# Substitutions in an antibody Fv directed at a Rieske domain

A glutamate projected from a helix amid the loops and strands of the site examined here. The target was a Rieske (2Fe-2S) iron-sulfur domain protein from Clostridiales Family XVII Incertae Sedis, and the binder was a 225-residue antibody Fv. All structures were modelled, so every effect on binding is a prediction, not a measurement.

Target sequence: MTTSAPWIRACRVDDIDPAIPYFVEINNQPLALYRVGDDVFATDDTCSHQEASLSEGSYAGYIVTCPRHGGQFDIRTGQAVKMPAVSPITVFPVKVVDGDVYVAVDKSGPLD

Starting design: VH: EVTLKESGPALVKPTQTLTLTCTFSGFSLTKNPMGVGWIRQPPGKALEWLANIWPNDDKDYNPSLKNRLTISKDTSKNQVVLTMTNMDPVDTATYYCARKIASFLDVWGQGTMVTVSS VL: DIQMTQSPSSLSASVGDRVTITCLASEDIFAALAWYQQKPGKAPKLLIYAASYLKSGVPSRFSGSGSGTDYTLTISSLQPEDFATYYCQQSVLLPWTFGGGTKVEIK

The two are predicted to dock like this:
Amino acid sequence: MTTSAPWIRACRVDDIDPAIPYFVEINNQPLALYRVGDDVFATDDTCSHQEASLSEGSYAGYIVTCPRHGGQFDIRTGQAVKMPAVSPITVFPVKVVDGDVYVAVDKSGPLD
Amino acid sequence: EVTLKESGPALVKPTQTLTLTCTFSGFSLTKNPMGVGWIRQPPGKALEWLANIWPNDDKDYNPSLKNRLTISKDTSKNQVVLTMTNMDPVDTATYYCARKIASFLDVWGQGTMVTVSS
Amino acid sequence: DIQMTQSPSSLSASVGDRVTITCLASEDIFAALAWYQQKPGKAPKLLIYAASYLKSGVPSRFSGSGSGTDYTLTISSLQPEDFATYYCQQSVLLPWTFGGGTKVEIK
């Protein structure tokens, strides 16, 4: 069943540094937000490799680097692109309205 | 305004344990990407990273010193504590704490000079 | 560990000169590089983060560039207050490591 996840306001676009992921927690989901030009992206903040926080790391263009082991992910797709990262991370829908960033977090988890 | 200040003994004898406290203001150690790191600089020499602590209590230590270092925080007091065991004269240095924004050290304390001698 | 090699180890220059300092990493650091200025008896001050982003309040005569293993700090027109030691630092892989420093002296 397709349900419409609510759009939750996370921050202003200008709050997102071009090299440092922006941390936000929505519905107990820690997220990292990224900005490339005028485009905004959202991933899980938890690196799939060893539960490190991606917002403790940095990104360049579309590539975020995990601070613990140097594993890398593409923020557009969540795909692992550099060892030791091998499993993808979750990406989330984002929209920008009048400079405000909104993220949709899926609520279909078993505890909700 | 973000400030950090290191405090602890100026003189430590060989084999003793050094305890340094970083007291900071202008930010809270409650959310990423804020963190605190410790760095030292022996007189006339380059900087050496020692340890990090993050809001989720993640910790990293320089592996060359891992068995000697312990880092902890008290977020209610805006303090981070570094303990270094078995001090030696080669550990004589200025010790700095600094705020981390992700992996970058954007604001540094003024430093505290620690001399290790008999 | 990633080795950071700075060059030159020291230089002398006149006010108004363009100064270039180089930092070479032993492996790709993916622009996870910071530049710090340290004046005698003072703590380091962050100038540039992520290779090319100027920290707020840093004069625009400072700039950073580079990619891969090769990075550069440039001071476009050296001022009297710029004599200091400059350090690069990589933050892609633990342990985080600093370059050996470049001392800039005014002639």
């Amino acid at each position: 069943m397709t349900t419409s996840a609510p759009w939750i306001r996370a921050c202003r676009v200008d709050d997102i540094d071009p090299a440092i992921p922006y941390f936000v927690e929505i519905n107990n989901q820690p997220l990292a937000l990224y900005r490339v030009g005028d485009d905004v992206f959202a991933t899980d903040d938890t690196c799939s490799h060893q539960e490190a926080s991606l917002s403790e790391g940095s990104y360049a263009g579309y590539i975020v680097t995990c601070p613990r082991h140097g594993g890398q992910f593409d923020i557009r797709t969540g795909q692992a692109v550099k060892m030791p990262a091998v499993s993808p991370i979750t990406v989330f829908p984002v929209k920008v309205v009048d400079g405000d960033v909104y993220v949709a977090v899926d609520k279909s988890g078993p505890l909700d | 305004e973000v400030t950090l200040k290191e405090s602890g003994p100026a003189l430590v004898k060989p084999t003793q344990t050094l305890t340094l406290t970083c007291t900071f203001s202008g930010f809270s150690l409650t959310k990423n990407p804020m963190g605190v790191g410790w760095i030292r600089q022996p007189p006339g020499k380059a900087l050496e990273w020692l340890a990090n602590i993050w809001p989720n209590d993640d910790k990293d230590y320089n592996p060359s010193l891992k068995n000697r270092l312990t880092i902890s925080k008290d977020t209610s007091k805006n303090q981070v504590v570094l303990t270094m065991t078995n001090m030696d004269p080669v550990d004589t240095a200025t010790y700095y704490c600094a705020r981390k924004i992700a992996s970058f050290l954007d604001v540094w304390g003024q430093g505290t000079m620690v001399t290790v001698s008999s | 560990d990633i080795q950071m090699t700075q060059s030159p180890s020291s230089l002398s220059a006149s006010v108004g000169d363009r100064v270039t300092i180089t930092c070479l990493a032993s492996e790709d650091i993916f622009a996870a590089l910071a530049w710090y200025q340290q004046k005698p008896g003072k703590a380091p001050k962050l100038l540039i983060y992520a290779a090319s982003y100027l920290k707020s309040g840093v004069p625009s005569r400072f700039s950073g560039s580079g990619s891969g293993t090769d990075y550069t700090l440039t001071i476009s027109s050296l001022q009297p207050e710029d004599f200091a030691t400059y350090y690069c630092q990589q933050s892609v892989l633990l342990p985080w490591t600093f370059g050996g420093g470049t001392k800039v002296e005014i002639k």

Binder residues carry the prefix H: (heavy chain) or L: (light chain), and target residues carry none. Numbering is sequential along each chain. Each variant was made from, and compared with, the best design so far, called the working design.

## 1. L:S91H

L:Ser91, in CDR-L3, had no stable contact with the target. The predicted binding outlook for L:S91H was positive, and the variant became the working design.

The histidine only grazed Ser58. Nearby, however, L:Val92 came to rest on Thr65 and L:Leu94 formed a main-chain hydrogen bond with Pro67, while a few packing contacts elsewhere lapsed. The benefit may have come from reseating the loop.

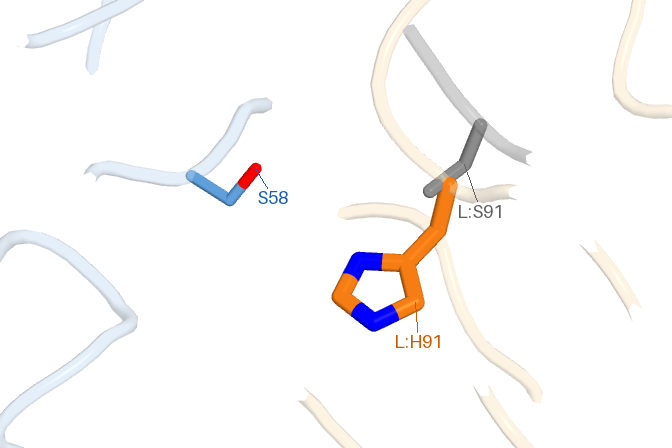
L:S91H beside Ser58, with the old side chain in gray, the new one in orange and the target in blue. In every panel, a dashed line is a polar contact in that particular model; the description keeps to bonds found in a majority of the models.

## 2. H:D58H and L:F30T

H:Asp58, in CDR-H2, formed a salt bridge with Arg68 but lay near the like-charged Glu56. L:Phe30, in CDR-L1, rested on Gln72. Against the target, the H:D58H/L:F30T variant was predicted to perform about on par with the working design, and it was not kept.

The histidine hydrogen-bonded to Glu56 and Arg68, while the threonine merely brushed Ala60, Thr65 and Gln72. Relief of repulsion may have offset the lost salt bridge and aromatic packing.

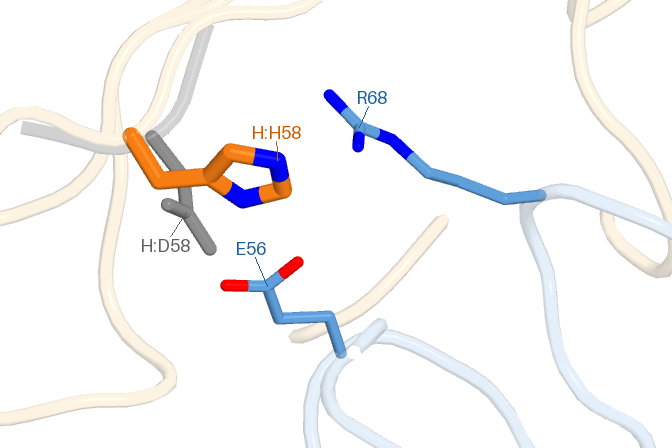
H:D58H with target Glu56 and Arg68.

## 3. H:N32W and H:W54R

H:Asn32, in CDR-H1, touched Phe23 and hydrogen-bonded to Ser53, Ser55 and Glu56. H:Trp54, in CDR-H2, lay against Glu56. Due to H:N32W and H:W54R, the modelled interaction was reinforced, and both were carried forward.

H:Trp32 kept the bonds to both serines and covered Phe23, Ser53 and Glu56. H:Arg54 and H:Lys100 each formed a salt bridge with Glu56, although the new arginine approached Arg68 and H:Asp58 lost its bridge. Charge pairing and broader packing were both plausible contributors.

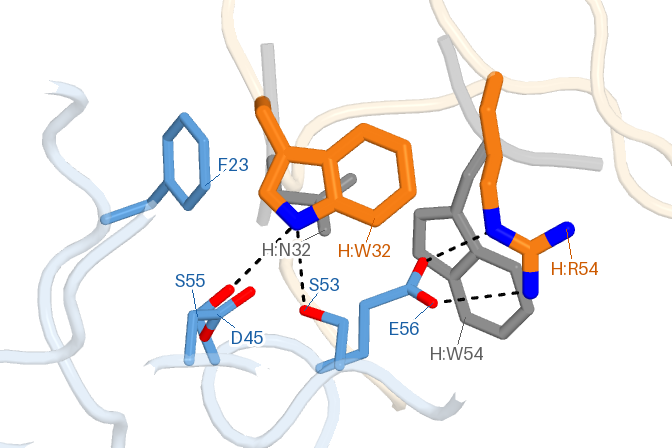
H:N32W and H:W54R with target Phe23, Ser53, Ser55 and Glu56.

## 4. L:A32N and L:Y49A

L:Ala32, in CDR-L1, just reached Ser58, and the framework residue L:Tyr49 hydrogen-bonded to Asp17 while packing against it and Ile20. For L:A32N with L:Y49A, the computed binding outlook was strongly negative, and the pair was dropped.

The asparagine gained a hydrogen bond to Ser58, but the alanine held no lasting contact. Loss of the tyrosine's ring and hydroxyl was a likely cost, though the larger residue at L:32 may also have hurt.

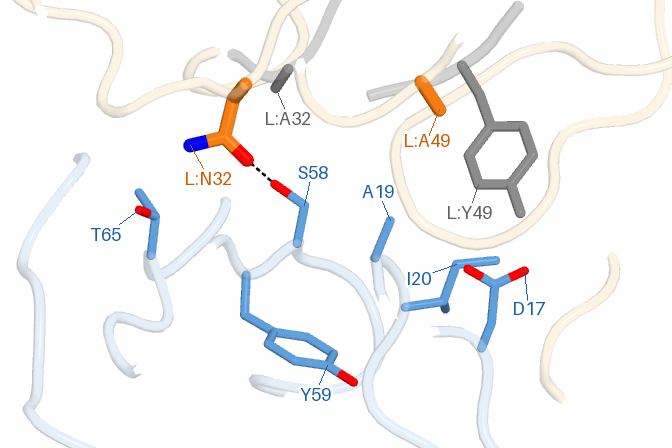
L:Y49A and L:A32N with target Asp17, Ile20 and Ser58.

## 5. H:A102R and L:Y53M

H:Ala102, in CDR-H3, sat against Glu56, and L:Tyr53, in CDR-L2, covered Pro18 and Ala19. The H:A102R/L:Y53M variant was predicted to perform worse than the working design and was set aside.

The arginine paired with Asp17, touched Ile20 and Ser55, and bonded to the Pro21 backbone. The methionine retained only Pro18. H:Trp32 lost its serine hydrogen bonds and H:Pro33 left Ser55, suggesting that the long arginine made its contacts at the expense of CDR-H1.

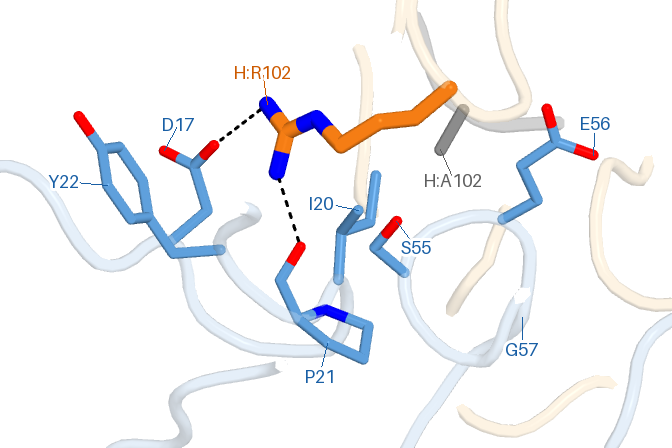
H:A102R with target Asp17, Ile20, Pro21 and Ser55.

## 6. L:F30W and L:L93R

L:Phe30 contacted Gln72 and Lys82, and L:Leu93, in CDR-L3, lay along Arg68 and His69. With L:F30W and L:L93R, the predicted interaction was essentially undisturbed, and the working design stayed as it was.

The tryptophan touched only Gln72, and the arginine rested on His69 and Gly70 without finding a charged partner. These exchanges appeared to balance out.

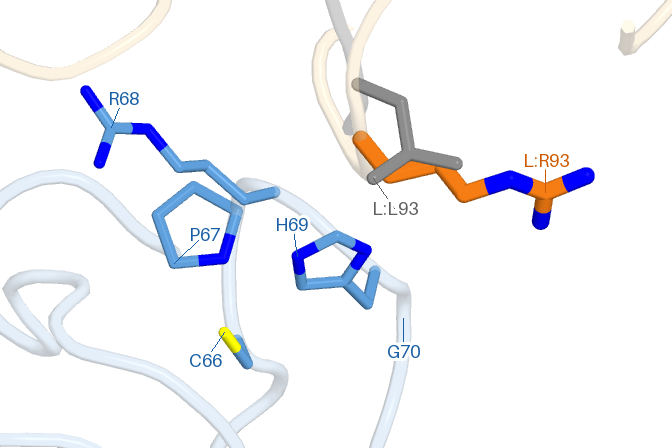
L:L93R with target Arg68, His69 and Gly70.

## 7. L:A32L

L:Ala32 made only glancing contact with Ser58. The modelled binding outlook for L:A32L was negative, so alanine was retained.

Leucine packed more fully against Ser58, but H:Pro33 lost contact with Ser55. A hydrophobic group gains little against a polar serine, and its bulk may have shifted the Fv. This agreed with the poor showing of the variant carrying asparagine here.

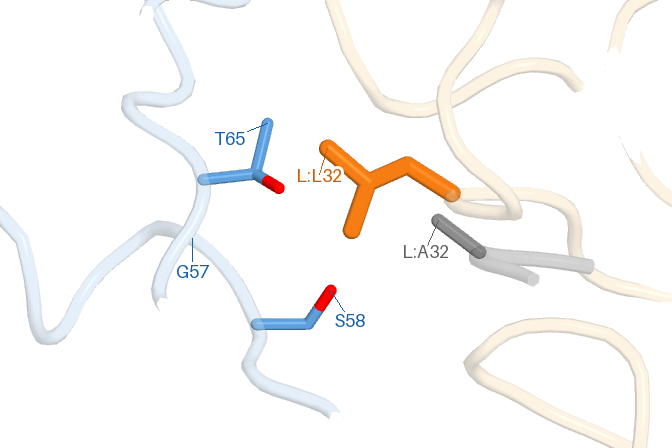
L:A32L with target Gly57, Ser58 and Thr65.

## 8. H:A102L and L:Y53L

H:Ala102 touched Glu56, and L:Tyr53 lay over Pro18 and Ala19. Against the target, the H:A102L/L:Y53L variant was computed to perform far worse than the working design and was discarded.

H:Leu102 met Ser55 and Glu56, whereas L:Leu53 exchanged the tyrosine's partners for Asp17. CDR-H1 again lost contacts with Ser53 and Ser55. Crowding at the helix and removal of the ring from Pro18 could each have contributed.

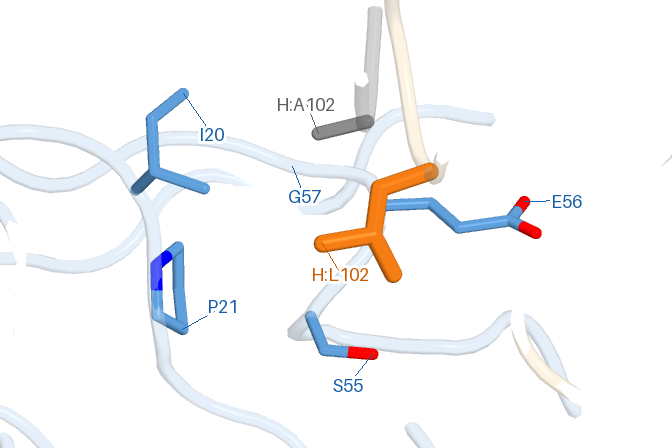
H:A102L with target Ile20, Ser55 and Glu56.

## 9. H:P33T

H:Pro33, in CDR-H1, rested on Ser55. Due to H:P33T, the predicted interaction was undermined, and the substitution was not adopted.

Threonine packed against Phe23 instead, and neighbouring H:Trp32 lost its packing with Ser53 and Glu56. The loop probably gave up proline's rigidity without receiving a hydrogen bond from the short threonine in return.

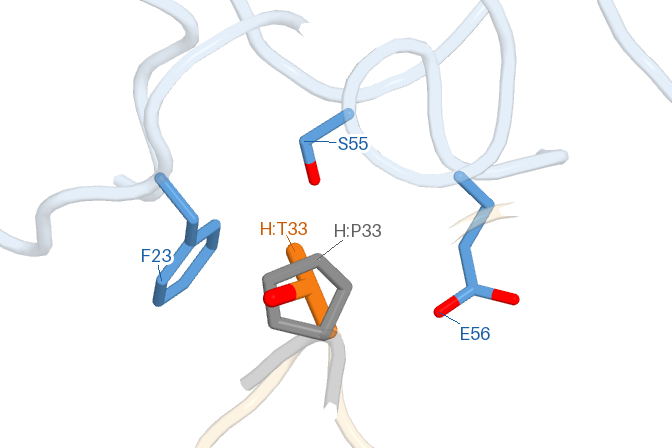
H:P33T with target Phe23, Ser55 and Glu56.

## 10. H:A102D

The methyl group of H:Ala102 lay next to Glu56. The predicted binding outlook for H:A102D was strongly negative, and alanine stayed.

Aspartate touched Ile20 and Glu56, placing one carboxylate near another, and CDR-H1 lost contacts with Ser53 and Ser55. Repulsion probably added to the crowding suspected with arginine and leucine.

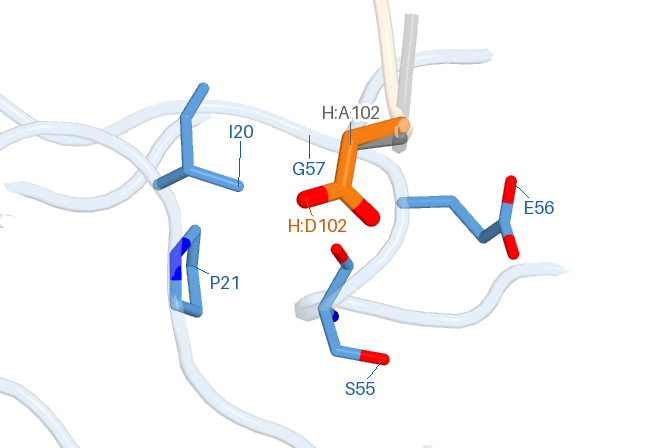
H:A102D with target Ile20, Ser55 and Glu56.

## 11. H:K100D and L:Y53F

H:Lys100, in CDR-H3, formed a salt bridge with Glu56, and L:Tyr53 contacted Pro18 and Ala19. The H:K100D/L:Y53F variant was expected to bind less well than the working design and was not kept.

The aspartate found no stable partner, and the phenylalanine held only Pro18. H:Asp58 and H:Asp60 now lay near Glu56, and H:Trp32 lost its serine bonds. The more acidic surroundings of Glu56 were a likely cause, though the two substitutions were not separated.

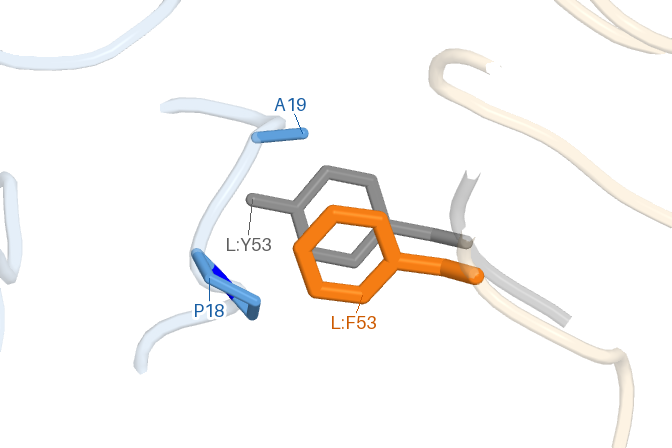
L:Y53F with target Pro18 and Ala19.

## 12. H:P33Q and H:F104I

H:Pro33 touched Ser55, and H:Phe104, in CDR-H3, leaned on Ile20. Due to H:P33Q and H:F104I, the computed interaction was reinforced, and this variant became the working design.

Glutamine packed against Phe23 and hydrogen-bonded to the backbone of Pro21, Phe23 and Ser55, while isoleucine preserved the Ile20 contact. H:Ser103 bonded to the Gly57 backbone, H:Asp58 regained Arg68 and L:Leu94 regained Pro67, although H:Trp32 lost its serine bonds. Glutamine's amide apparently reached groups that threonine could not, but the isoleucine may have shared in the gain.

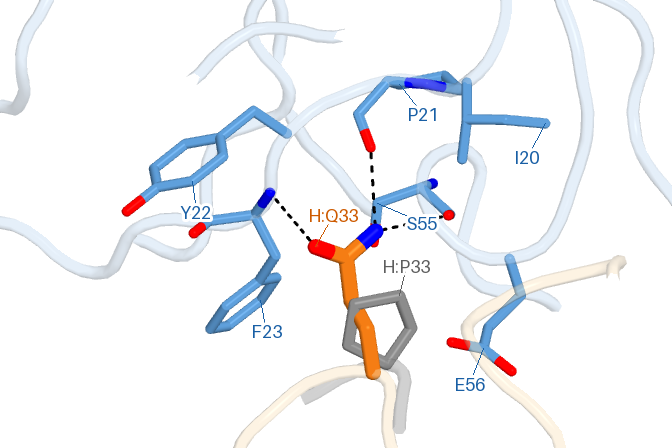
H:P33Q with target Pro21, Phe23 and Ser55.

## 13. H:W32Y

H:Trp32 now packed only against Phe23. The predicted binding outlook for H:W32Y was about neutral, and tryptophan remained.

Tyrosine made the same contact, suggesting that either aromatic ring could cover this phenylalanine.

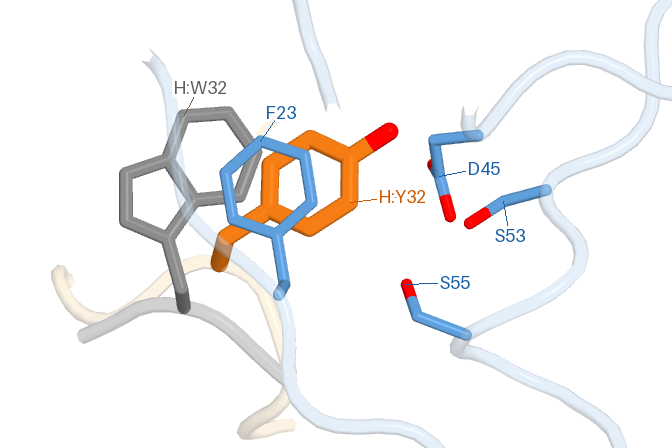
H:W32Y with target Phe23, Asp45, Ser53 and Ser55.

## 14. H:S103L and L:L94W

H:Ser103, in CDR-H3, bonded to the Gly57 backbone, and L:Leu94, in CDR-L3, shared a main-chain hydrogen bond with Pro67. Against the target, the H:S103L/L:L94W variant was predicted to perform far worse than the working design and was dropped.

H:Leu103 replaced the serine's bond with packing against Ile20, Gly57 and Ser58. L:Trp94 kept the main-chain bond and covered Pro67 and Arg68, while H:Asp58 lost its salt bridge. The added hydrophobic contact seemed a poor exchange for the polar interactions.

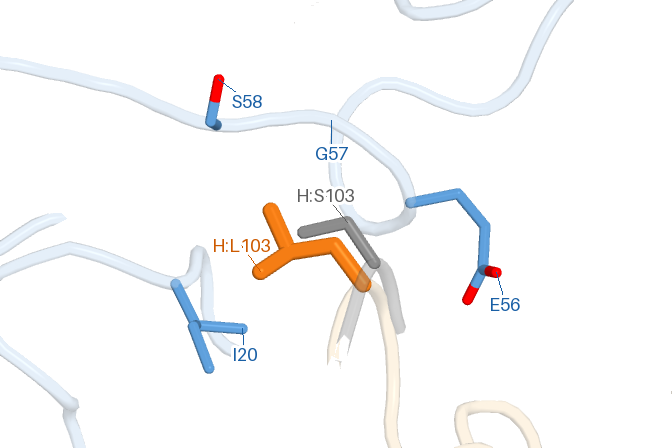
H:S103L with target Ile20, Gly57 and Ser58.

## 15. H:R54L and H:A102N

H:Arg54 and H:Ala102 both contacted Glu56, the arginine also forming a salt bridge. Due to H:R54L and H:A102N, the modelled interaction was severely undermined, and neither was retained.

Leucine still touched Glu56 but could not pair with its charge. Asparagine met Ile20 and bonded to the Ser55 backbone, while H:Gln33 lost its backbone hydrogen bonds. Both the missing bridge and competition with the glutamine probably mattered.

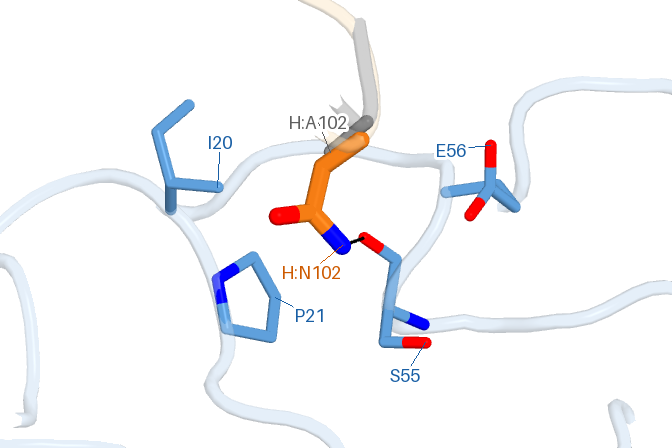
H:A102N with target Ile20, Pro21, Ser55 and Glu56.

## 16. H:A102Y and L:L94W

H:Ala102 abutted Glu56, and L:Leu94 bonded to Pro67 through its main chain. For H:A102Y with L:L94W, the computed binding outlook was negative, and the working design was unchanged.

Tyrosine spread over Ile20, Tyr22, Phe23 and Ser55 and bonded to the Phe23 backbone, while tryptophan added packing with Pro67 and Arg68. H:Gln33 lost its hold on Pro21 and Phe23, so the tyrosine appeared to displace it.

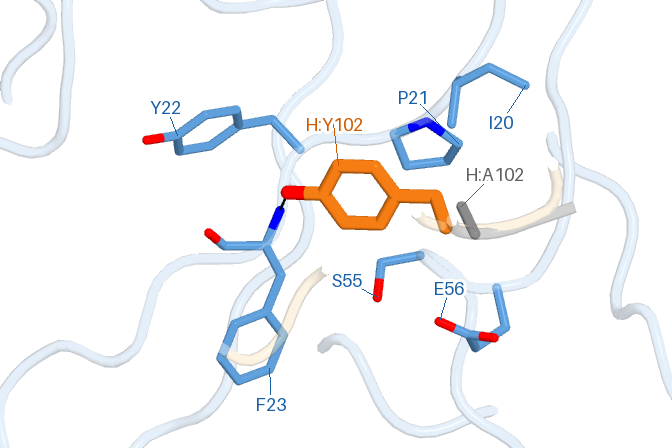
H:A102Y with target Ile20, Tyr22, Phe23 and Ser55.

## 17. H:A102Y and L:Y53F

H:Ala102 lay against Glu56, and L:Tyr53 against Pro18. The H:A102Y/L:Y53F variant was predicted to perform worse than the working design and was not adopted.

Phenylalanine preserved the Pro18 contact. H:Tyr102 covered Ile20, Phe23 and Ser55 and again bonded to the Phe23 backbone, while H:Gln33 lost its bonds to Pro21, Phe23 and Ser55. The recurrence with a different partner substitution supported competition between H:102 and H:33.

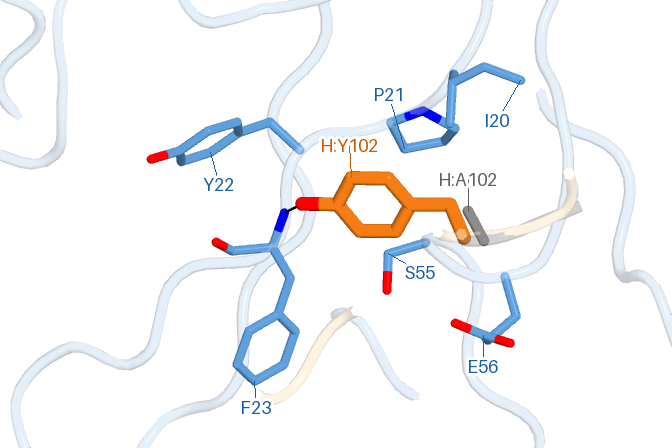
H:A102Y with target Ile20, Pro21, Phe23 and Ser55.

## Final design

Variant 12 was the best overall, combining L:S91H, H:N32W, H:W54R, H:P33Q and H:F104I. It was predicted to bind far better than the starting design, and its interface was modelled with confidence.

Final sequence: VH: EVTLKESGPALVKPTQTLTLTCTFSGFSLTKWQMGVGWIRQPPGKALEWLANIRPNDDKDYNPSLKNRLTISKDTSKNQVVLTMTNMDPVDTATYYCARKIASILDVWGQGTMVTVSS VL: DIQMTQSPSSLSASVGDRVTITCLASEDIFAALAWYQQKPGKAPKLLIYAASYLKSGVPSRFSGSGSGTDYTLTISSLQPEDFATYYCQQHVLLPWTFGGGTKVEIK

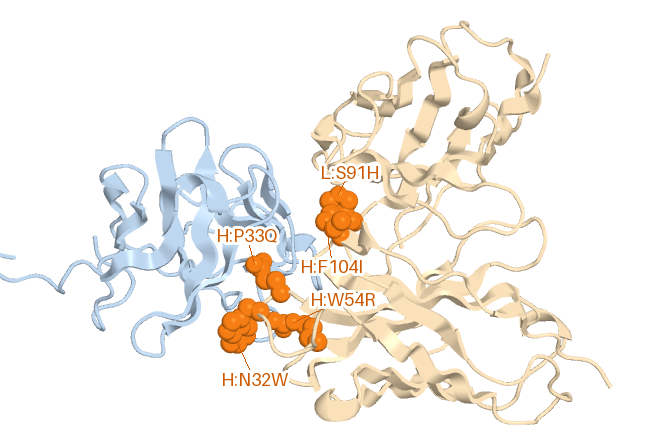
The whole final complex, with the target in pale blue, the binder in pale orange and side chains that differ from the start as orange spheres.

## What the target wants from a binder

The predictions favored complementary charges: basic H:Arg54 and H:Lys100 around Glu56, and acidic H:Asp58 and H:Asp60 at Arg68. They also favored polar groups that reached the target backbone, namely glutamine at H:33, serine at H:103 and the main chain of L:94. Packing came from tryptophan or tyrosine at H:32 against Phe23, a hydrophobic H:104 against Ile20, and tyrosines at L:49 and L:53 against Asp17 and Pro18. Histidine was favored at L:91 despite little direct contact. Many of these preferences rested on paired substitutions and were correspondingly tentative.

The predictions disfavored acidic residues near Glu56, larger side chains at L:32, and hydrophobic bulk that displaced polar bonds. Most consistently, they favored keeping alanine at H:102: every variant that enlarged it fared worse and lost contacts from CDR-H1, however extensively the new side chain touched the target.